# Designing a Minibinder for a NUMOD4 Domain-Containing Protein

A protein surface that mixes aromatic and aliphatic side chains with amides and charges poses a double problem: a binder must cover the nonpolar groups while replacing the water it strips from the polar ones. Here that surface belongs to a NUMOD4 domain-containing protein from Lactobacillaceae.

The target sequence, which may be one domain of the protein: MEGQANKIYELRPYQNWKNIPGYEGLYQASVFGYIRSATRILYKGKNHVPTKTAGKIIAPWIDSSGYLKVDLYKSGKRRCEKVHQLIAKTFIQNPKNKATVNHKDENPLNNTVQNLEWMTNKENVNYGTRIQRVKEKQGLHILRRAPNQEKTFYFTLHEAERKTGIPRQSISYAIKHKTLLKGYRWEVV

The starting binder, 67 residues long: QKLNNNYIARRYMILQLMRLLNPEGGEEQEELEKEVDEGLKKRMTKDEFSEFFEKILDKLEEIIEKQ

Predicted complex (target, then binder):
């Protein structure tokens, strides 16, 4: 009983953080693919009491190529960093000094350490083509549009099937052929 | 376009972790996932998102402890 509760708590993203190389004391990464500002001591109140203040999770965004990015600041300058590169640099040794980082499941939003590996540019070219195919077939975000322009958003085809009861193959077909399904338009976004 | 991408990224970030921590899911988790969707429809600063994420994880931990 108690061991299971401790195990769940250990998976929480605010634990087991490691300094990102080049951002020591500023930003940290987790094995689950999250970035935070570093935990720090702040002097709070009129008595300036030293208080250990937990860092804040950094909200990511998706670039034009489909990769997750964060805006990090160092020496007063903003840098747009790819999350998967930060995670790989933090947790995955690169003794052969390979230039790129690949997503094993071809989902560029999944930046868990287990899903990442260093690759040469040549090795990664074939995976770039696969990433585009994954966006078109599965693991892509789905928009359902009503005739009155109301929108409903689903994370994946699987979620859309689970929430609507419509087979995901039928939704995929409607997206590919731009046909109405159950009175709605369906799109990959 | 950038606004839509922020919603997608934030949604993926929260839901992926929730499903990793509680793979069995269940009715309470499905309701919490709806709360995530509703919350992310509102404009949030980066700080407000960080607080929102923490609150969702606290609620998920309560769900897991009941199971």
């Amino acid at each position: 009983m108690e061991g299971q509760a401790n195990k769940i708590y250990e998976l929480r993203p605010y634990q087991n953080w490691k300094n990102i190389p080049g951002y020591e004391g500023l930003y940290q990464a987790s094995v689950f693919g999250y970035i935070r500002s570093a935990t720090r001591i702040l002097y709070k109140g009129k008595n300036h009491v030293p208080t250990k203040t937990a860092g804040k999770i950094i909200a990511p965004w998706i670039d034009s190529s489909g990769y997750l990015k964060v805006d990090l600041y160092k020496s007063g300058k903003r840098r747009c960093e790819k999350v998967h590169q930060l995670i790989a640099k933090t947790f995955i040794q690169n003794p052969k000094n390979k230039a790129t980082v690949n997503h094993k499941d071809e989902n560029p939003l999944n930046n868990t350490v287990q899903n990442l590996e260093w690759m040469t540019n040549k090795e990664n070219v074939n995976y770039g083509t696969r990433i585009q195919r994954v966006k078109e077939k599965q693991g892509l975000h789905i928009l359902r549009r009503a005739p009155n322009q109301e929108k409903t958003f689903y994370f994946t085809l699987h979620e859309a099937e689970r929430k609507t009861g419509i087979p995901r193959q039928s939704i995929s077909y409607a997206i590919k052929h731009k046909t109405l399904l159950k009175g709605y338009r369906w799109e990959v976004v | 376009q950038k606004l839509n991408n922020n919603y997608i990224a934030r949604r993926y970030m929260i839901l992926q972790l929730m499903r990793l921590l509680n793979p069995e899911g269940g009715e309470e988790q499905e309701e919490l996932e709806k709360e995530v969707d509703e919350g992310l429809k509102k404009r949030m600063t980066k700080d407000e998102f960080s607080e929102f994420f923490e609150k969702i994880l606290d609620k998920l931990e309560e769900i897991i402890e009941k199971q």

The binder meets the target through its first and third helices. Each variant makes one substitution in the parent sequence, meaning the best design so far, and replaces it only by outperforming it. All structures and outcomes here are computed predictions, untested by experiment.

1. D58E lengthens the binder's Asp58, which forms a salt bridge from helix 3 to target Arg12. Predicted affinity is essentially unchanged, and the parent sequence stays. Glu58 keeps the charge but has no persistent target contact, suggesting that this particular bridge contributes little.

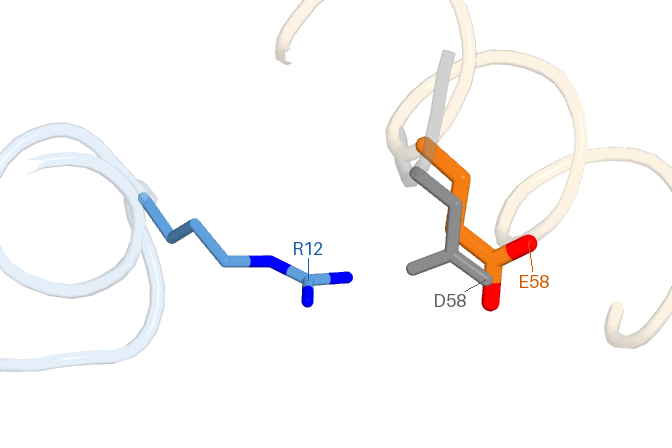
D58E near target Arg12, with the old side chain gray, the new one orange and target residues blue. Here and below, any dashes link polar atoms that lie close in one sampled model; the text counts only contacts that most of the models share.

2. L57M replaces Leu57 of helix 3, which grazes target Arg12 and Tyr14. The variant is a better predicted binder and becomes the parent sequence. Met57 merely brushes Tyr14, so the contacts do not explain the gain.

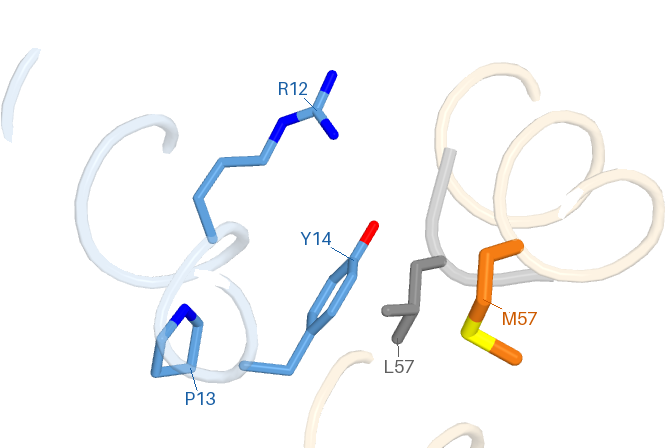
L57M beside target Arg12, Pro13 and Tyr14.

3. F49M exchanges the ring of Phe49, which rests on target Ala59 from helix 3, for a flexible thioether. The modelled interaction gets weaker. Met49 still meets Ala59, but the binder shifts and helix 1 loses its hydrogen bonds to target Asn107 and Asn110. The rigid ring may help position the whole binder.

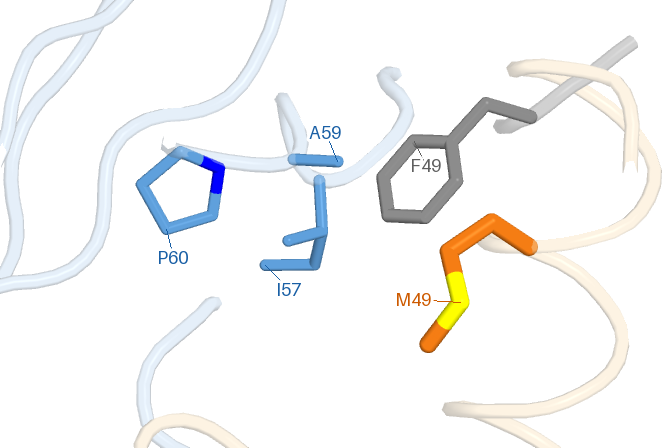
F49M with target Ile57, Ala59 and Pro60.

4. A9I enlarges Ala9 of helix 1, whose methyl group lies against target Pro60, Trp61 and Ile62. The substitution is expected to enhance affinity greatly and is carried forward. Ile9 contacts Trp61, Ile62 and now Leu68, probably burying more nonpolar surface. Elsewhere, binder Ile8 leaves Ile62, but binder Leu21 gains target Phe32, and binder Glu54 and Met57 engage target Arg12.

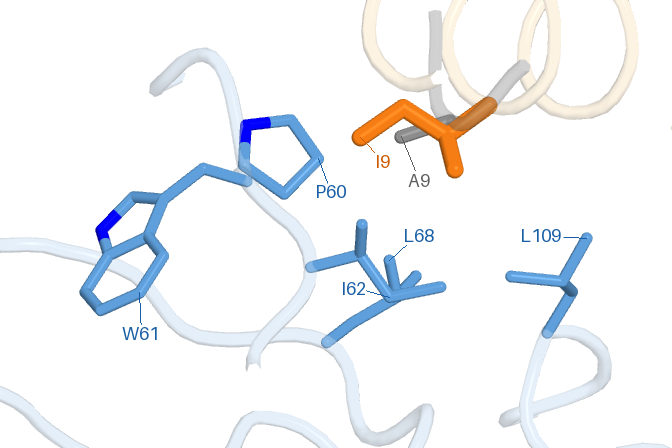
A9I among target Pro60, Trp61, Ile62, Leu68 and Leu109.

5. K2Y puts an aromatic ring in place of Lys2, a binder loop residue with no lasting target contact. The calculation disfavors it. Tyr2 finds no partner either, yet the binder moves, and the contacts of helix 3 around target Arg12 and Tyr14 are lost or rearranged. Why the loop has this effect is unclear.

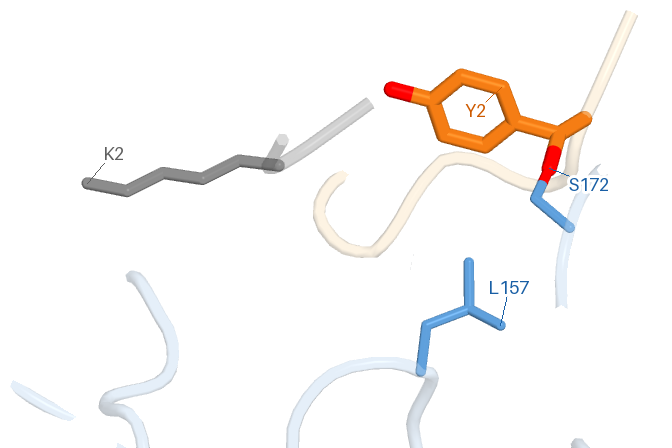
K2Y with target Leu157 and Ser172, the old binder superimposed on the new pose.

6. N6I makes Asn6 of helix 1, which has no regular partner on the target, nonpolar. This variant is inferior by the score. Ile6 also stays unengaged, while the binder shifts and its Glu54 and Met57 lose their hold on target Arg12. Hydrophobicity apparently offers little without a surface to cover.

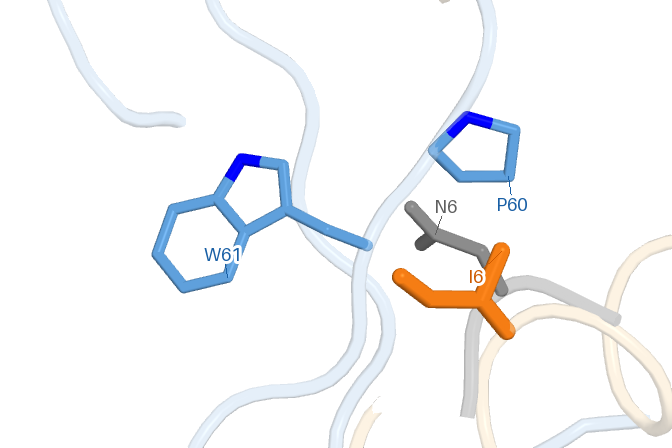
N6I near target Pro60 and Trp61.

7. Q16K substitutes a charged amine for the amide of binder Gln16, which hydrogen-bonds from helix 1 to target Asn110. The modelled interaction becomes much weaker. The binder docks differently, with Lys16 only skimming target Tyr34 and Asn110. A neutral amide, able both to donate and to accept hydrogen bonds, seems better suited here.

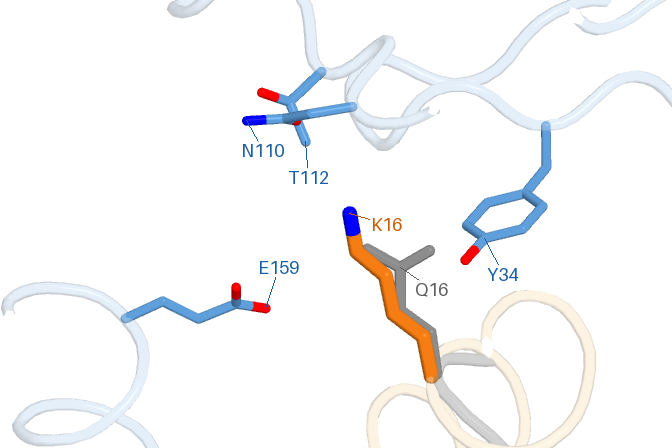
Q16K with target Tyr34, Asn110, Thr112 and Glu159, the old binder overlaid on the new pose.

8. F53V shrinks Phe53 of helix 3, which sits against target Ile57. The calculation favors this variant, making it the parent sequence. Val53 keeps that contact as the binder resettles: its Ile14 gains a backbone hydrogen bond to target Tyr34, while its Lys46 loses a salt bridge to target Asp71. The smaller side chain may let the helices seat better.

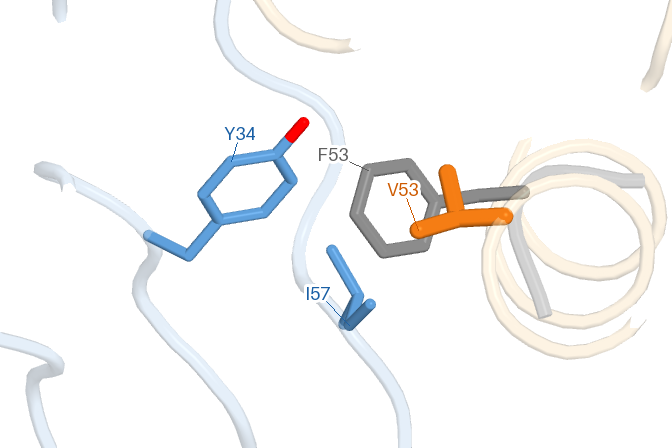
F53V beside target Tyr34 and Ile57.

9. F49M is now made in a parent sequence carrying Ile9 and Val53, where Phe49 still leans on target Ala59. The result is a far poorer predicted binder. It cannot be placed reliably on the target, so its contacts are unknown, but the ring appears to matter in both backgrounds.

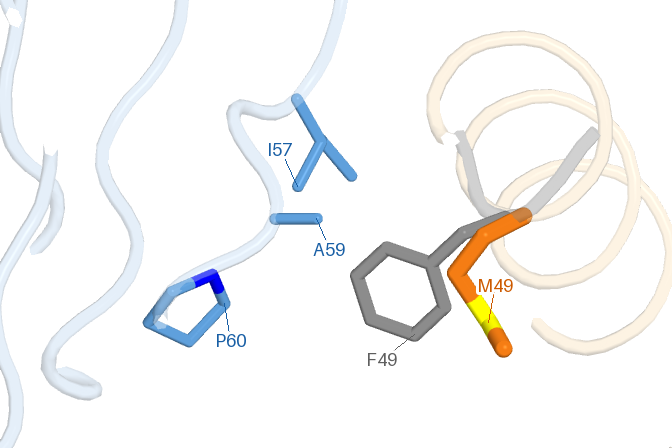
F49M with target Ile57, Ala59 and Pro60, the variant superimposed on the earlier design's pose.

10. Y12V removes the phenol of binder Tyr12, which hydrogen-bonds to target Asn107 and lies along Leu109 and Asn110. This is expected to reduce affinity sharply. No trustworthy docking emerges. Valine lacks both the reach and the hydroxyl, so it presumably performs neither job.

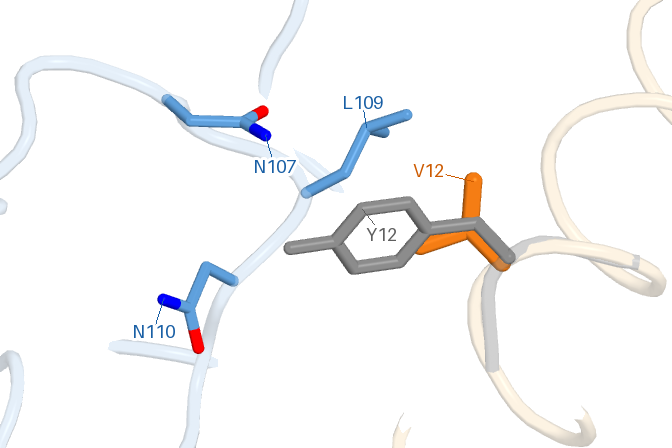
Y12V with target Asn107, Leu109 and Asn110, the variant overlaid on the earlier design's pose.

11. L21F enlarges Leu21 of helix 1, which nestles against target Tyr14 and Phe32. The variant is a poorer predicted binder. Phe21 meets target Arg12 instead and the binder shifts, suggesting that the ring does not fit where leucine does.

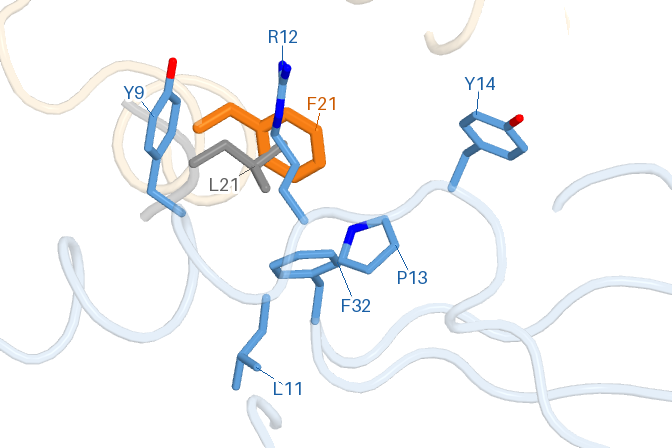
L21F with target residues including Arg12, Tyr14 and Phe32.

12. M13Q makes binder Met13 polar; this residue touches target Tyr34 and Pro60 and has a backbone hydrogen bond to Tyr34. The substitution is strongly disfavored by the calculation. Gln13 retains the same contacts in a shifted pose. The likely cost is burying an amide against nonpolar rings.

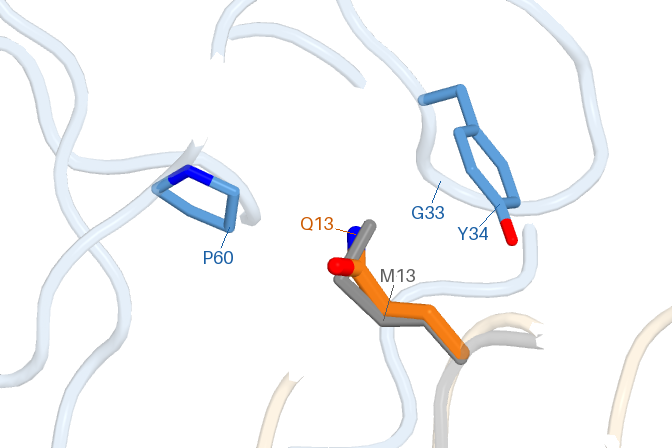
M13Q with target Gly33, Tyr34 and Pro60, the old binder superimposed on the new pose.

13. E61M removes the charge of Glu61 in helix 3, now salt-bridged to target Arg12. By the score, the variant is far inferior. The binder moves, and Met61 settles against target Tyr14, a contact that apparently cannot replace the ion pair.

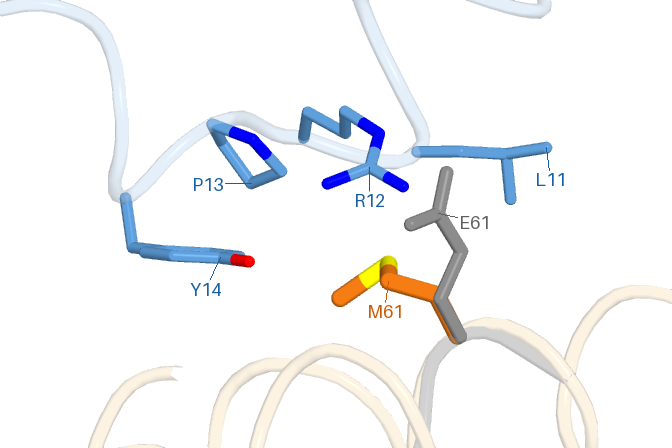
E61M with target Leu11, Arg12, Pro13 and Tyr14, the old binder overlaid on the new pose.

14. L17Q introduces an amide at binder Leu17, which contacts the rings of target Phe32 and Tyr34. The modelled interaction weakens. Gln17 keeps both neighbors and even hydrogen-bonds to Tyr34. As the binder shifts, its Val53 also reaches Tyr34, but its Leu21 leaves target Tyr14. The new contacts probably fail to repay the cost of dehydrating the amide.

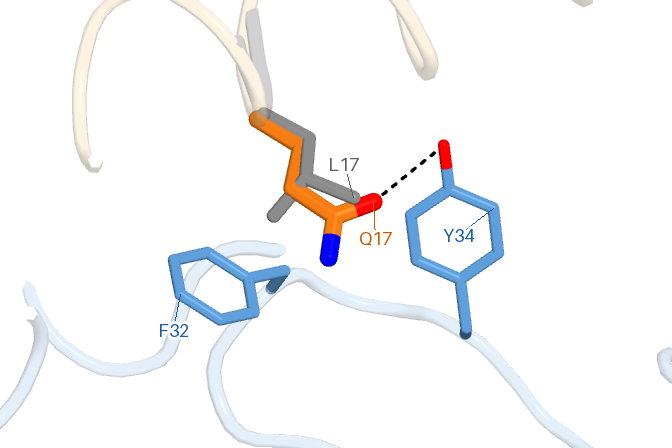
L17Q with target Phe32 and Tyr34, the old binder superimposed on the new pose.

15. E61R reverses the charge of binder Glu61, the partner of target Arg12. Affinity is expected to fall. Arg61 brings a positive charge close to Arg12, presumably turning attraction into repulsion. Both substitutions here forfeit the salt bridge, though the contacts do not explain why methionine fares worse.

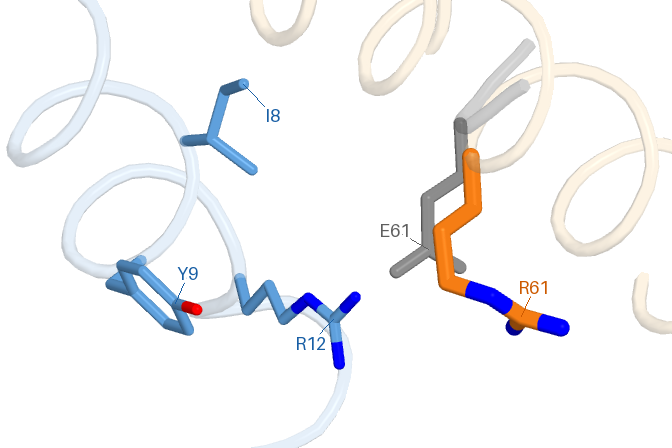
E61R near target Ile8, Tyr9 and Arg12.

16. Q16R places a guanidinium group at binder Gln16, the hydrogen-bond partner of target Asn110. The calculation disfavors it heavily. Arg16 preserves that bond, but the binder shifts and its Tyr12 loses the bond to target Asn107. As with lysine, extra length or positive charge is the probable fault.

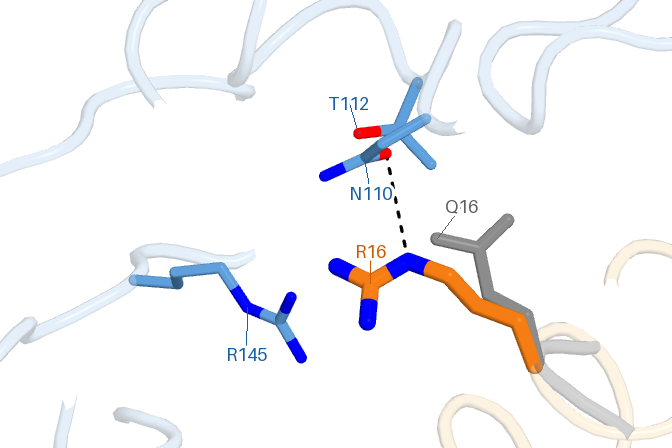
Q16R beside target Asn110, Thr112 and Arg145.

The best design combines A9I, F53V and L57M. It is a far better predicted binder than the starting design, and its interface is modelled with confidence.

Its sequence: QKLNNNYIIRRYMILQLMRLLNPEGGEEQEELEKEVDEGLKKRMTKDEFSEFVEKIMDKLEEIIEKQ

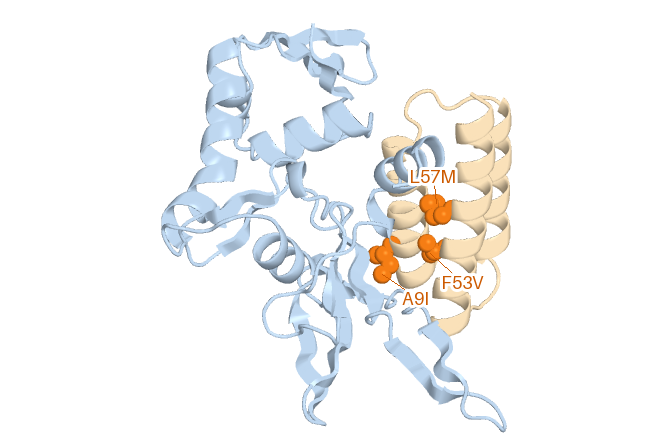
The final complex, with the target pale blue, the binder pale orange and the side chains that differ from the start as orange spheres.

Against this target, the predictions favor a largely nonpolar face on binder helix 1. Ile9, the source of the largest gain, covers target Trp61, Ile62 and Leu68, while binder Met13, Leu17 and Leu21 follow target Pro60, Tyr34, Phe32 and Tyr14. Alongside them, binder Tyr12 and Gln16 supply neutral hydrogen-bonding groups for target Asn107 and Asn110.

On helix 3, the predictions favor aromatic Phe49 against target Ala59, compact Val53 against target Ile57, methionine at binder position 57, and acidic Glu61 opposite target Arg12. They disfavor amides at binder positions 13 and 17, long cations at 16, phenylalanine at 21, and loss of the rings at 12 and 49 or the acid at 61. Larger or greasier side chains at positions 2 and 6, which find nothing to cover, are likewise predicted to hurt.